The starting design was an 88-residue minibinder that lay with its third strand paired to a strand of the target, a universal stress protein from Bacillaceae, and its first helix across the adjoining surface.

Target sequence: MIIMYKNILVPIDGSDGSRQALAIGTDLAKKDEAELTVVLVNEEMVMPSYRAGYPISGQHPGVLEKDLRQADASVERHQEFLSEAKSDVQTRHPKVTTQLLEGEPAHSICEYAERKDMDIIVIGSRGLSGLKKLVLGSVSQKVVSHANCPVLVAK

Starting binder sequence: HLDIPAIAYFDEEGNIIVGVPLSESLSLFFRGPYPIEEFLEIAKKEIKKLAKFAKEEFPEEEEHITEEDIKYVIEFRREKLKRQKKRQ

Predicted complex (target, then binder):
Amino acid sequence: MIIMYKNILVPIDGSDGSRQALAIGTDLAKKDEAELTVVLVNEEMVMPSYRAGYPISGQHPGVLEKDLRQADASVERHQEFLSEAKSDVQTRHPKVTTQLLEGEPAHSICEYAERKDMDIIVIGSRGLSGLKKLVLGSVSQKVVSHANCPVLVAK
Amino acid sequence: HLDIPAIAYFDEEGNIIVGVPLSESLSLFFRGPYPIEEFLEIAKKEIKKLAKFAKEEFPEEEEHITEEDIKYVIEFRREKLKRQKKRQ
């Protein structure tokens, strides 16, 4: 019996590693005629007011409005990046969709993969440096540890 | 004699995670369910499929997992599951 993947998930973050993972995931999807889903996790905005509940200080309009404007700008940048990635993939594999996720990357990726019954995650071994701790439990390490499906790691 | 490329990790619930280098550029990781013989057969099929893919994707690389390596990985995973059961 030959395994044929139907749903392949590739998380990206703009790094060379994620770009390589996307190329590899695209090739795998082409071979299996699978659906390819490309996800980007927006982790730039933490909205402390909504996470901590309603602000205790009662300073709603100024703080909330600033947070919403910054969040909107962040979403737009991430959506543009995702749209560019989709366009690149579509020339080689039209069965591609994209999804912007919000929150902590590894949790968001693993939750999405489980909820959508992904057959395999294809991920790079490293994310962007400089935005993360030097010790990095890289996102890939945490995804490997928590995913409920196989994880193919590209180096 | 476990120089073959298989790395085992344990999550906080005691489940095993097995890493399998397919080639110099690709590694496959499984979270070990309870595992039962049918899950080991599925893992074997996945490793074989992706080993072939790695060879097609990176034909110039010198290090690729072999059929004998795959056999060792499956036995390694089976042994780890037996030890995990004993410790419970």
């Amino acid at each position: 019996m030959i395994i044929m993947y139907k749903n392949i998930l590739v998380p990206i973050d703009g790094s060379d590693g994620s770009r390589q993972a996307l190329a590899i995931g695209t090739d795998l999807a082409k071979k299996d005629e699978a659906e390819l889903t490309v996800v980007l996790v927006n982790e730039e905005m933490v909205m402390p007011s909504y996470r901590a509940g309603y602000p205790i200080s009662g300073q709603h309009p100024g703080v909330l409005e600033k947070d919403l404007r910054q969040a909107d700008a962040s979403v737009e940048r991430h959506q543009e990046f995702l749209s560019e990635a989709k366009s690149d993939v579509q020339t080689r594999h039209p069965k591609v969709t994209t999804q912007l996720l919000e929150g902590e990357p590894a949790h968001s990726i693993c939750e999405y993969a489980e909820r959508k019954d992904m057959d395999i995650i294809v991920i790079g071994s490293r994310g962007l440096s400089g935005l993360k701790k030097l010790v990095l439990g890289s996102v890939s390490q945490k995804v490997v540890s928590h995913a409920n499906c196989p994880v193919l790691v590209a180096k | 004699h476990l120089d073959i490329p298989a790395i085992a990790y344990f999550d906080e619930e005691g489940n095993i995670i097995v890493g399998v280098p397919l080639s110099e550029s690709l590694s496959l990781f499984f979270r070990g369910p309870y595992p039962i013989e049918e899950f080991l057969e599925i893992a074997k099929k996945e490793i074989k499929k992706l080993a072939k893919f790695a060879k097609e994707e990176f034909p110039e690389e010198e290090e690729h997992i072999t059929e004998e390596d795959i056999k060792y990985v499956i036995e390694f995973r089976r042994e780890k599951l037996k030890r995990q059961k004993k410790r419970q």

All structures and outcomes here were computed rather than measured, and real binding may differ.

Binder residues Ser25, Ser27 and Phe29 formed backbone hydrogen bonds with the target's Lys155, Val153 and Val151, respectively. The binder's Leu26, Leu50, Phe53 and Phe58 covered a hydrophobic patch around target Ile24, Leu28 and Leu152. Nearby, binder Lys49 lay against the target's N-terminal segment and formed a salt bridge with its Asp32, while binder Glu56 paired with target Lys31. Each round introduced several substitutions into the best binder so far, the working design.

The first round changed isoleucine 17 to valine, serine 25 to aspartate and phenylalanine 58 to leucine, and computed binding went down sharply. The original residues had contacted target Ser145, Lys155 and Ile24, respectively. Shrinking two hydrophobic side chains may have loosened the fit, but the variant could not be placed reliably, so the cause remained uncertain.

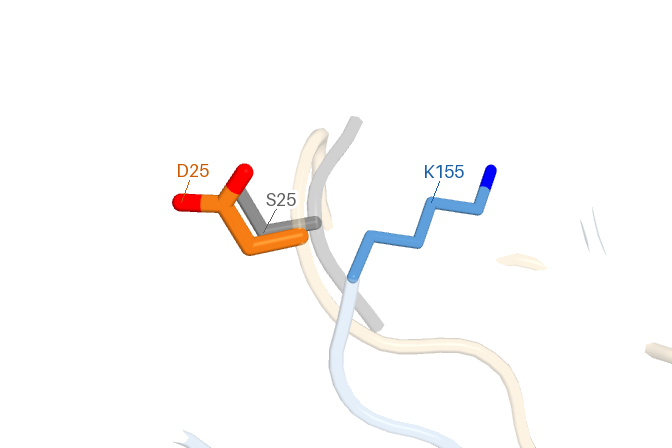
Serine 25 to aspartate beside target Lys155, with the old side chain in gray, the new one in orange and the target in blue. Throughout, dashed lines are the polar contacts of just the one model drawn; the text follows the consensus of the predictions, so the two can differ.

Round two, with leucine 26 to methionine, phenylalanine 29 to isoleucine and phenylalanine 53 to leucine, was predicted to destabilize the complex greatly. Binder Ile29 kept its predecessor's contacts, but Met26 lost target Ala154, and Leu53 no longer reached target Ile24 or Asp27. Binder Arg31 also lost its hydrogen bonds. Reduced coverage of the target helix was one plausible cause.

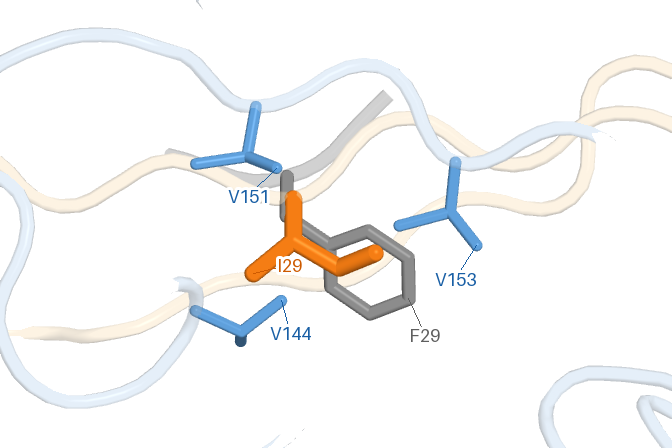
Phenylalanine 29 to isoleucine, with target Val144, Val151 and Val153.

In round three, phenylalanine 29 to tyrosine, phenylalanine 30 to isoleucine and glutamate 46 to proline raised computed binding. Binder Tyr29 preserved the strand pairing and extended its packing to target Leu136. Binder Pro46 gave up target Ile3 and Tyr5 for Pro150, which position 30 had released, and binder Leu50 gained target Ile120. Broader nonpolar packing may have been responsible, although no single substitution could be credited. This variant became the working design.

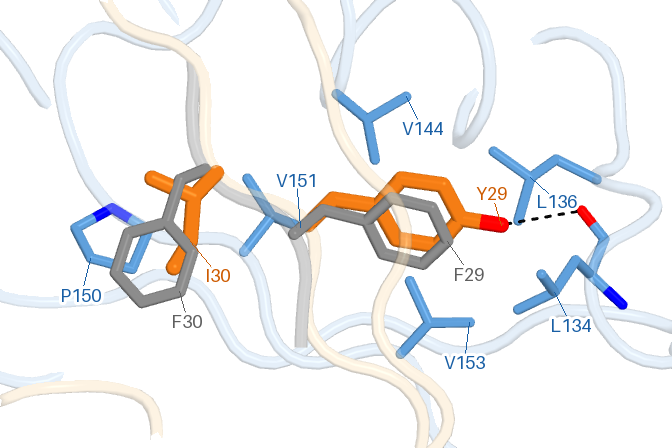
Phenylalanine 29 to tyrosine and phenylalanine 30 to isoleucine, near target Leu136, Val144, Pro150 and Val153.

Round four combined isoleucine 7 to glutamate, serine 25 to glycine, leucine 26 to isoleucine and proline 46 to glutamate, and computed binding fell. Binder positions 25 and 26 kept their contacts, and Glu46 recovered its hydrogen bond to target Tyr5. However, position 7 left target Leu134, and binder Lys45 and Lys52 came away from the target's N-terminus. These losses, or the flexibility of glycine, may have outweighed the restored bond.

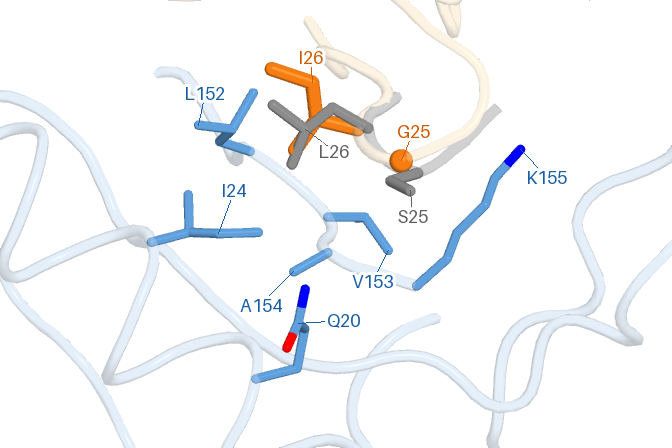
Leucine 26 to isoleucine and serine 25 to glycine, with target Ile24, Leu152, Ala154 and Lys155.

Changing tyrosine 29 to phenylalanine, leucine 50 to tyrosine, phenylalanine 53 to tyrosine and glutamate 56 to aspartate in round five lowered computed binding steeply. No dependable arrangement of the complex emerged. Binder Leu50 and Phe53 had both rested on target Leu28, where extra bulk and hydroxyl groups were perhaps difficult to bury.

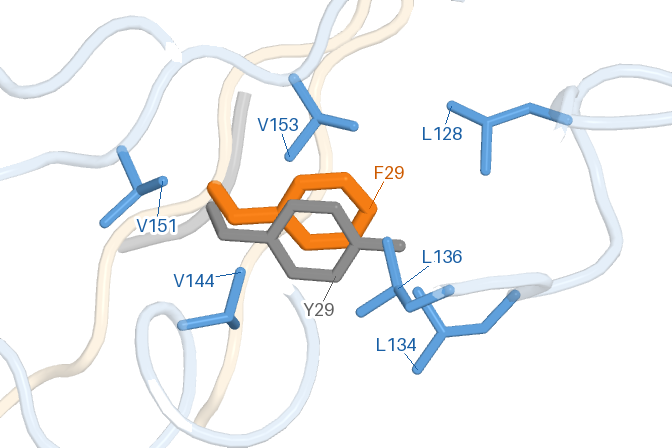
Tyrosine 29 to phenylalanine among target Leu134, Leu136, Val144 and Val153.

Round six changed isoleucine 7 to alanine, aspartate 11 to serine, glutamate 24 to arginine and glutamate 56 to aspartate, leaving computed binding essentially unchanged. The shorter binder Asp56 still formed the salt bridge with target Lys31, and positions 11 and 24 had only grazed the target. Position 7 lost target Leu134 at no evident net cost. The working design was retained.

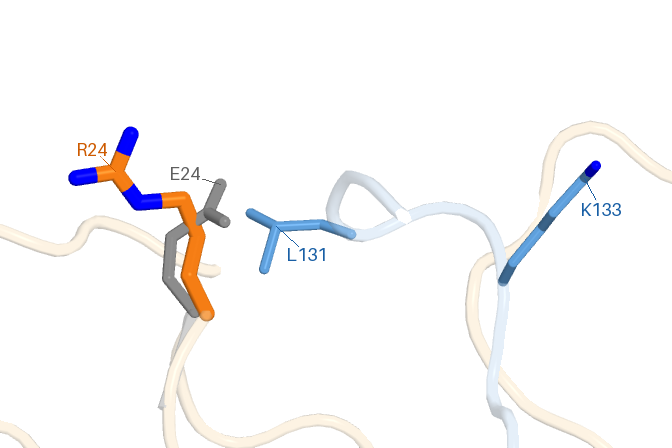
Glutamate 24 to arginine, with target Leu131 and Lys133.

The seventh round, comprising proline 46 to glutamate, glutamate 57 to valine and glutamate 63 to phenylalanine, was predicted to destabilize the complex severely. Binder Val57 only brushed target Ile24, Phe63 found no lasting partner, and binder Phe53 lost target Lys31. Binder Glu46 again bonded to target Tyr5 in a poorer variant, suggesting that proline suited this position better, though the contacts did not explain so large a decline.

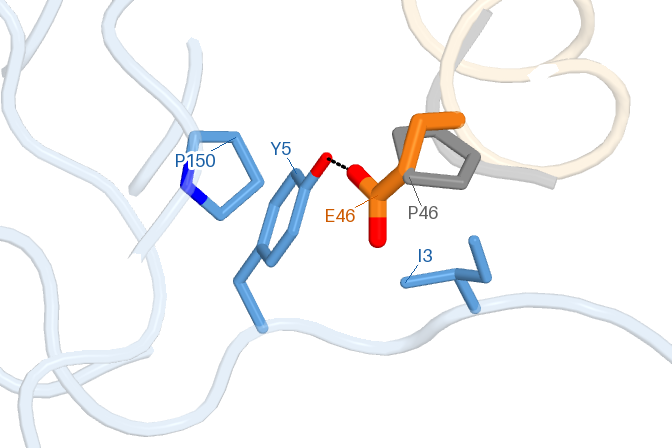
Proline 46 to glutamate beside target Ile3, Tyr5 and Pro150.

With aspartate 11 to lysine, serine 25 to aspartate and glutamate 63 to alanine in round eight, computed binding stayed about level, and the variant was not adopted. Binder Asp25 kept the backbone bond to target Lys155, while positions 11 and 63 made no steady contact. This tolerance suggested that the first round's decline had owed more to position 17 or 58.

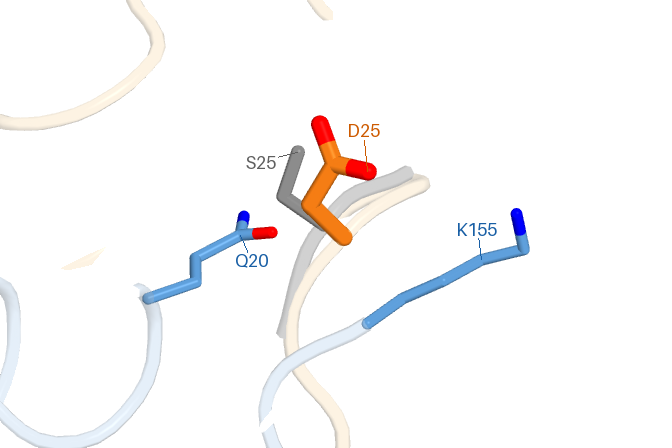
Serine 25 to aspartate, with target Gln20 and Lys155.

Round nine introduced isoleucine 7 to glutamate, glutamate 13 to aspartate and leucine 26 to isoleucine, which together were predicted to stabilize the complex. Binder Ile26 held target Ile24 and Leu152 but not Ala154, Glu7 left target Leu134, and Asp13 lay outside the interface. Binder Lys48 gained target Ile2. The contacts offered little explanation, although β-branched isoleucine generally suits a strand. All three substitutions were carried forward. Two had also appeared in round four, which cast suspicion on that round's Gly25 or Glu46.

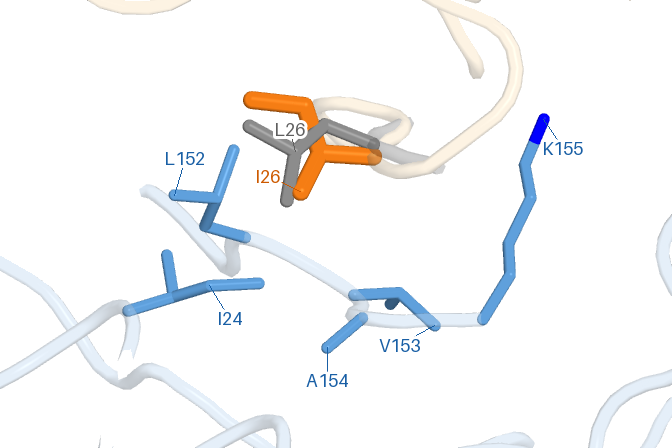
Leucine 26 to isoleucine, with target Ile24 and Leu152 through Lys155.

In round ten, isoleucine 17 to phenylalanine, serine 25 to glutamate and lysine 45 to glutamate brought computed binding down. All three positions retained their contacts, and binder Phe17 added target Val144, while binder Lys48 lost target Ile2. The reason was unclear, but the added aromatic packing did not produce a net benefit.

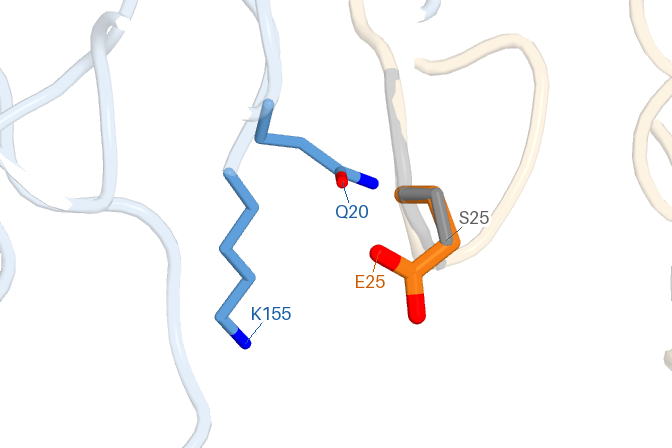
Serine 25 to glutamate near target Gln20 and Lys155.

Leucine 2 to lysine, leucine 28 to phenylalanine and lysine 45 to phenylalanine followed in round eleven and were predicted to destabilize the complex. Binder Phe28 gained target Pro150 and Phe45 gained target Met1, while position 2 remained uninvolved. Yet binder Ile26 and Pro46 lost target Leu152 and Pro150, the very residues that Phe28 now touched. The ring may have displaced its neighbours from their packing sites.

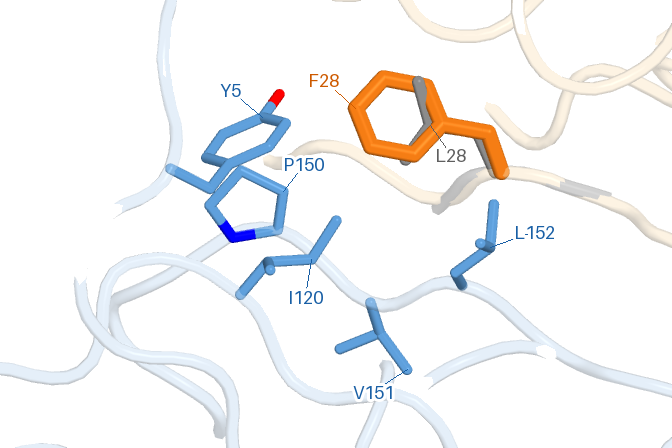
Leucine 28 to phenylalanine among target Tyr5, Ile120, Pro150 and Leu152.

Round twelve changed leucine 28 to asparagine, tyrosine 29 to phenylalanine and proline 46 to asparagine, and computed binding dropped sharply. The binder's placement became too uncertain for contacts to be assigned. Its Leu28 and Pro46 had covered target Leu152 and Pro150, nonpolar surfaces that polar amides probably matched poorly.

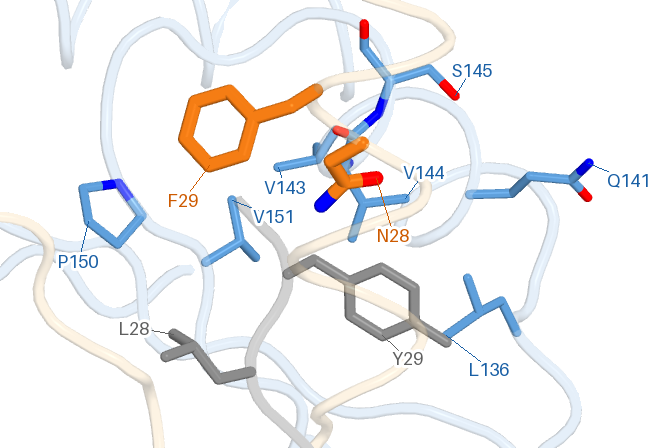
Tyrosine 29 to phenylalanine and leucine 28 to asparagine, superimposed on the earlier design's pose, with target Leu136, Val144, Pro150 and Val151.

In round thirteen, proline 21 to alanine, serine 25 to glutamate, glutamate 57 to isoleucine and isoleucine 65 to proline sent computed binding up. Binder Glu57 had sat close to the similarly charged target Asp27, whereas Ile57 packed against target Ile24, plausibly exchanging repulsion for hydrophobic contact. Binder Glu25 added a hydrogen bond to target Gln20. Binder Ala21 only skimmed target Leu134 and Pro65 made no steady contact, but binder Pro5 and Glu7 now settled against that target leucine. The four substitutions entered the working design together, their contributions unresolved.

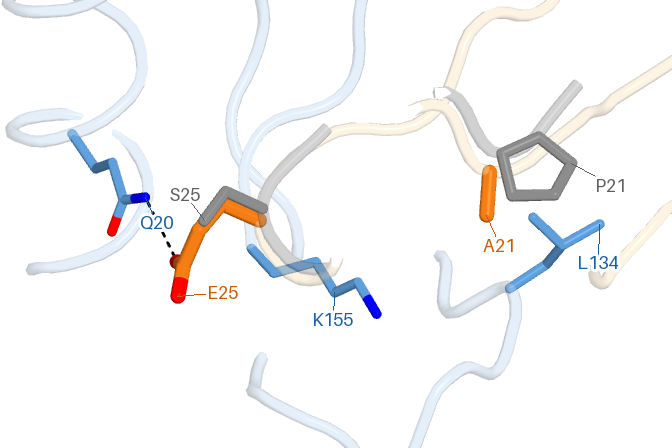
Serine 25 to glutamate and proline 21 to alanine, with target Gln20, Leu134 and Lys155.

Round fourteen, with glutamate 7 to tyrosine, isoleucine 17 to threonine and isoleucine 26 to phenylalanine, was predicted to destabilize the complex strongly. The three positions lost their packing against target Leu134, Ser145 and Ala154, respectively, and binder Pro5 and Ile30 also disengaged. Such scattered losses suggested that the binder's sheet as a whole sat less snugly.

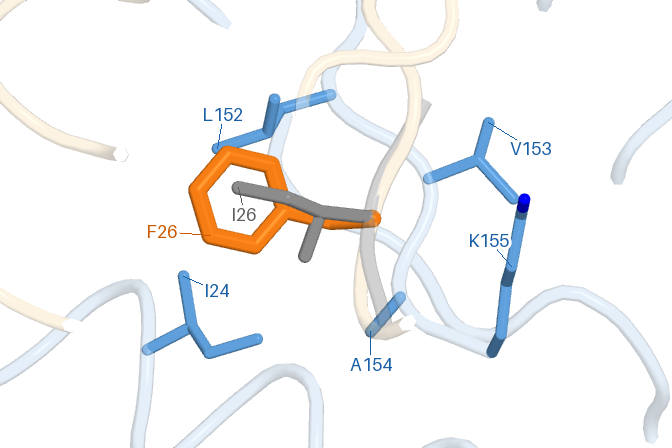
Isoleucine 26 to phenylalanine beside target Ile24, Leu152 and Ala154.

After glutamate 7 to tryptophan, leucine 28 to tryptophan and lysine 49 to phenylalanine in round fifteen, computed binding went far down. The prediction gave no trustworthy docking. Phenylalanine could not have reproduced binder Lys49's salt bridge with target Asp32 or its hydrogen bond to the backbone of target Ile3, and the tryptophans may also have crowded the interface.

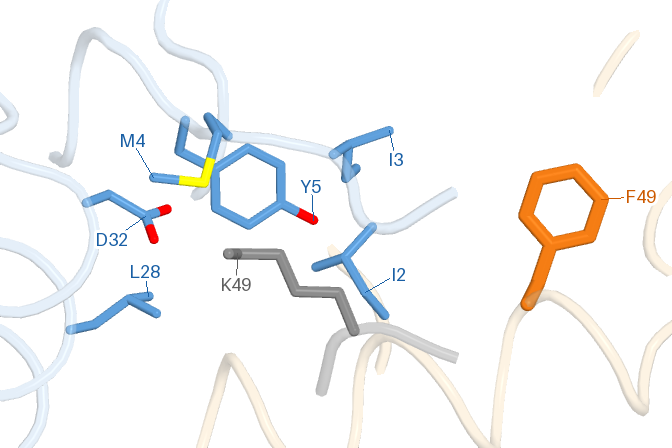
Lysine 49 to phenylalanine, overlaid on the earlier design's pose, with target Ile2 through Tyr5, Leu28 and Asp32.

Round sixteen brought alanine 6 to leucine, isoleucine 30 to proline and lysine 49 to glutamine, with a large fall in computed binding. Binder Gln49 kept only packing against target Ile3, losing both polar interactions. Binder Pro30, a residue ill suited to strands, scarcely reached target Pro150, and binder Pro5 and Glu7 left target Leu134. New contacts from binder Tyr9 to target Leu136 and Gln141 evidently did not compensate.

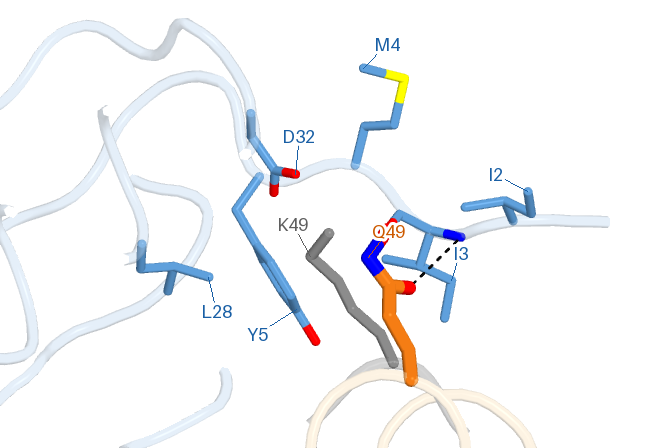
Lysine 49 to glutamine, with target Ile2, Ile3, Tyr5 and Asp32.

In round seventeen, glutamate 7 to phenylalanine, isoleucine 17 to methionine, valine 20 to phenylalanine and phenylalanine 58 to leucine were predicted to destabilize the complex greatly. The new rings gained no additional partners, binder Met17 lost target Ser145, and Leu58 no longer held target Ile24. As in the first round, a steep decline accompanied changes at both 17 and 58, so either or both may have mattered.

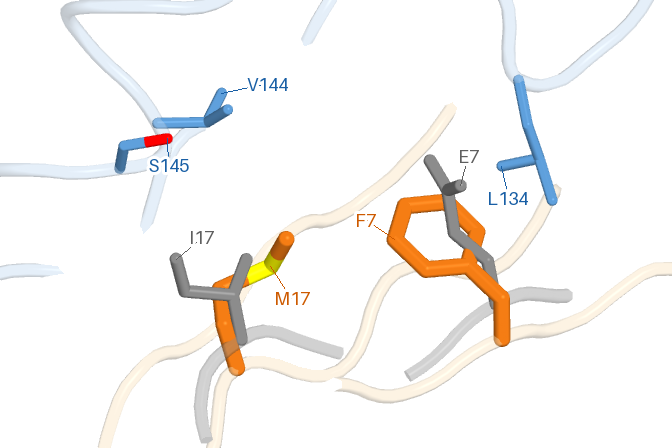
Isoleucine 17 to methionine and glutamate 7 to phenylalanine, near target Leu134, Val144 and Ser145.

Round eighteen changed glutamate 25 to alanine, lysine 49 to glutamate and glutamate 63 to aspartate, and computed binding decreased. Binder Ala25 kept its backbone bond but lost target Gln20, while position 63 stayed clear of the interface. Binder Glu49 exchanged all of the lysine's contacts for packing against target Met4, possibly because target Asp32 repelled the reversed charge.

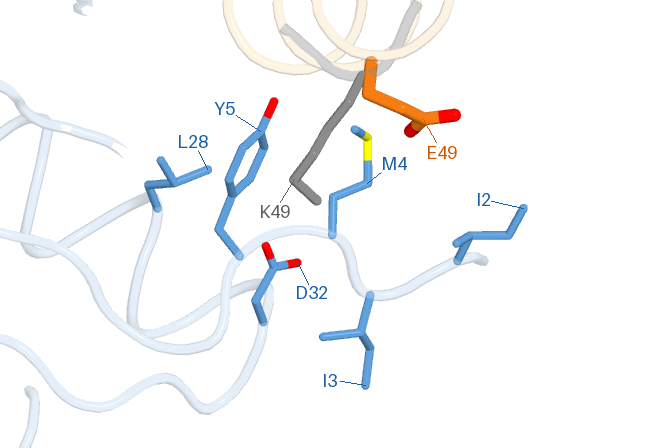
Lysine 49 to glutamate, with target Ile3, Met4, Tyr5 and Asp32.

The best design was therefore that of round thirteen, which also carried the substitutions of rounds three and nine. Its computed binding was far above that of the starting design, and its interface was predicted with confidence.

Final binder sequence: HLDIPAEAYFDEDGNIIVGVALSEEISLYIRGPYPIEEFLEIAKKPIKKLAKFAKEIFPEEEEHPTEEDIKYVIEFRREKLKRQKKRQ

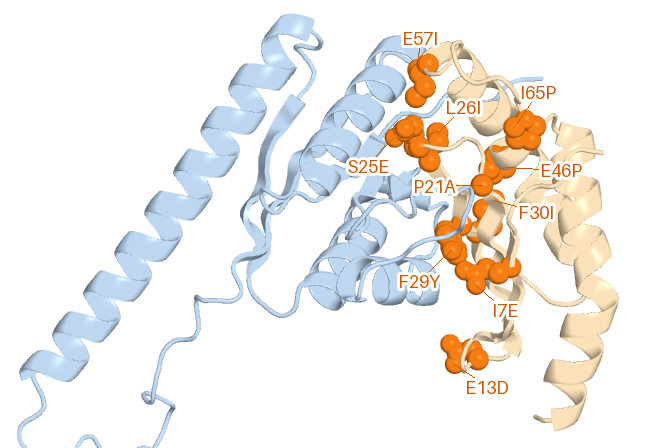
The whole final complex, with the target in pale blue, the binder in pale orange and side chains that differ from the start as orange spheres.

Because substitutions were always made in groups, preferences at individual positions remained inferences. The predictions favored a binder that paired its backbone at positions 25, 27 and 29 with the target's Lys155, Val153 and Val151 and surrounded this pairing with closely fitted hydrophobic side chains. In the binder's sheet, these were isoleucine at 26 against target Ile24 and Leu152, tyrosine at 29 against target Leu136 and Val144, and isoleucine at 17 against target Ser145. Along and just beyond its helix, they were proline at 46 against target Pro150, followed by leucine at 50, phenylalanine at 53 and 58 and isoleucine at 57 over the patch around target Ile24 and Leu28.

The favored polar residues were lysine at 49, joining the target's N-terminal backbone and Asp32, an acid of either length at 56 for target Lys31, and possibly glutamate at 25 for target Gln20. Binder positions 11 and 24 appeared tolerant. The predictions argued against acidic side chains facing target Asp27 or Asp32, aromatic rings at 26 or 28, proline within the pairing strand, and smaller or more polar replacements at 17, 53 and 58.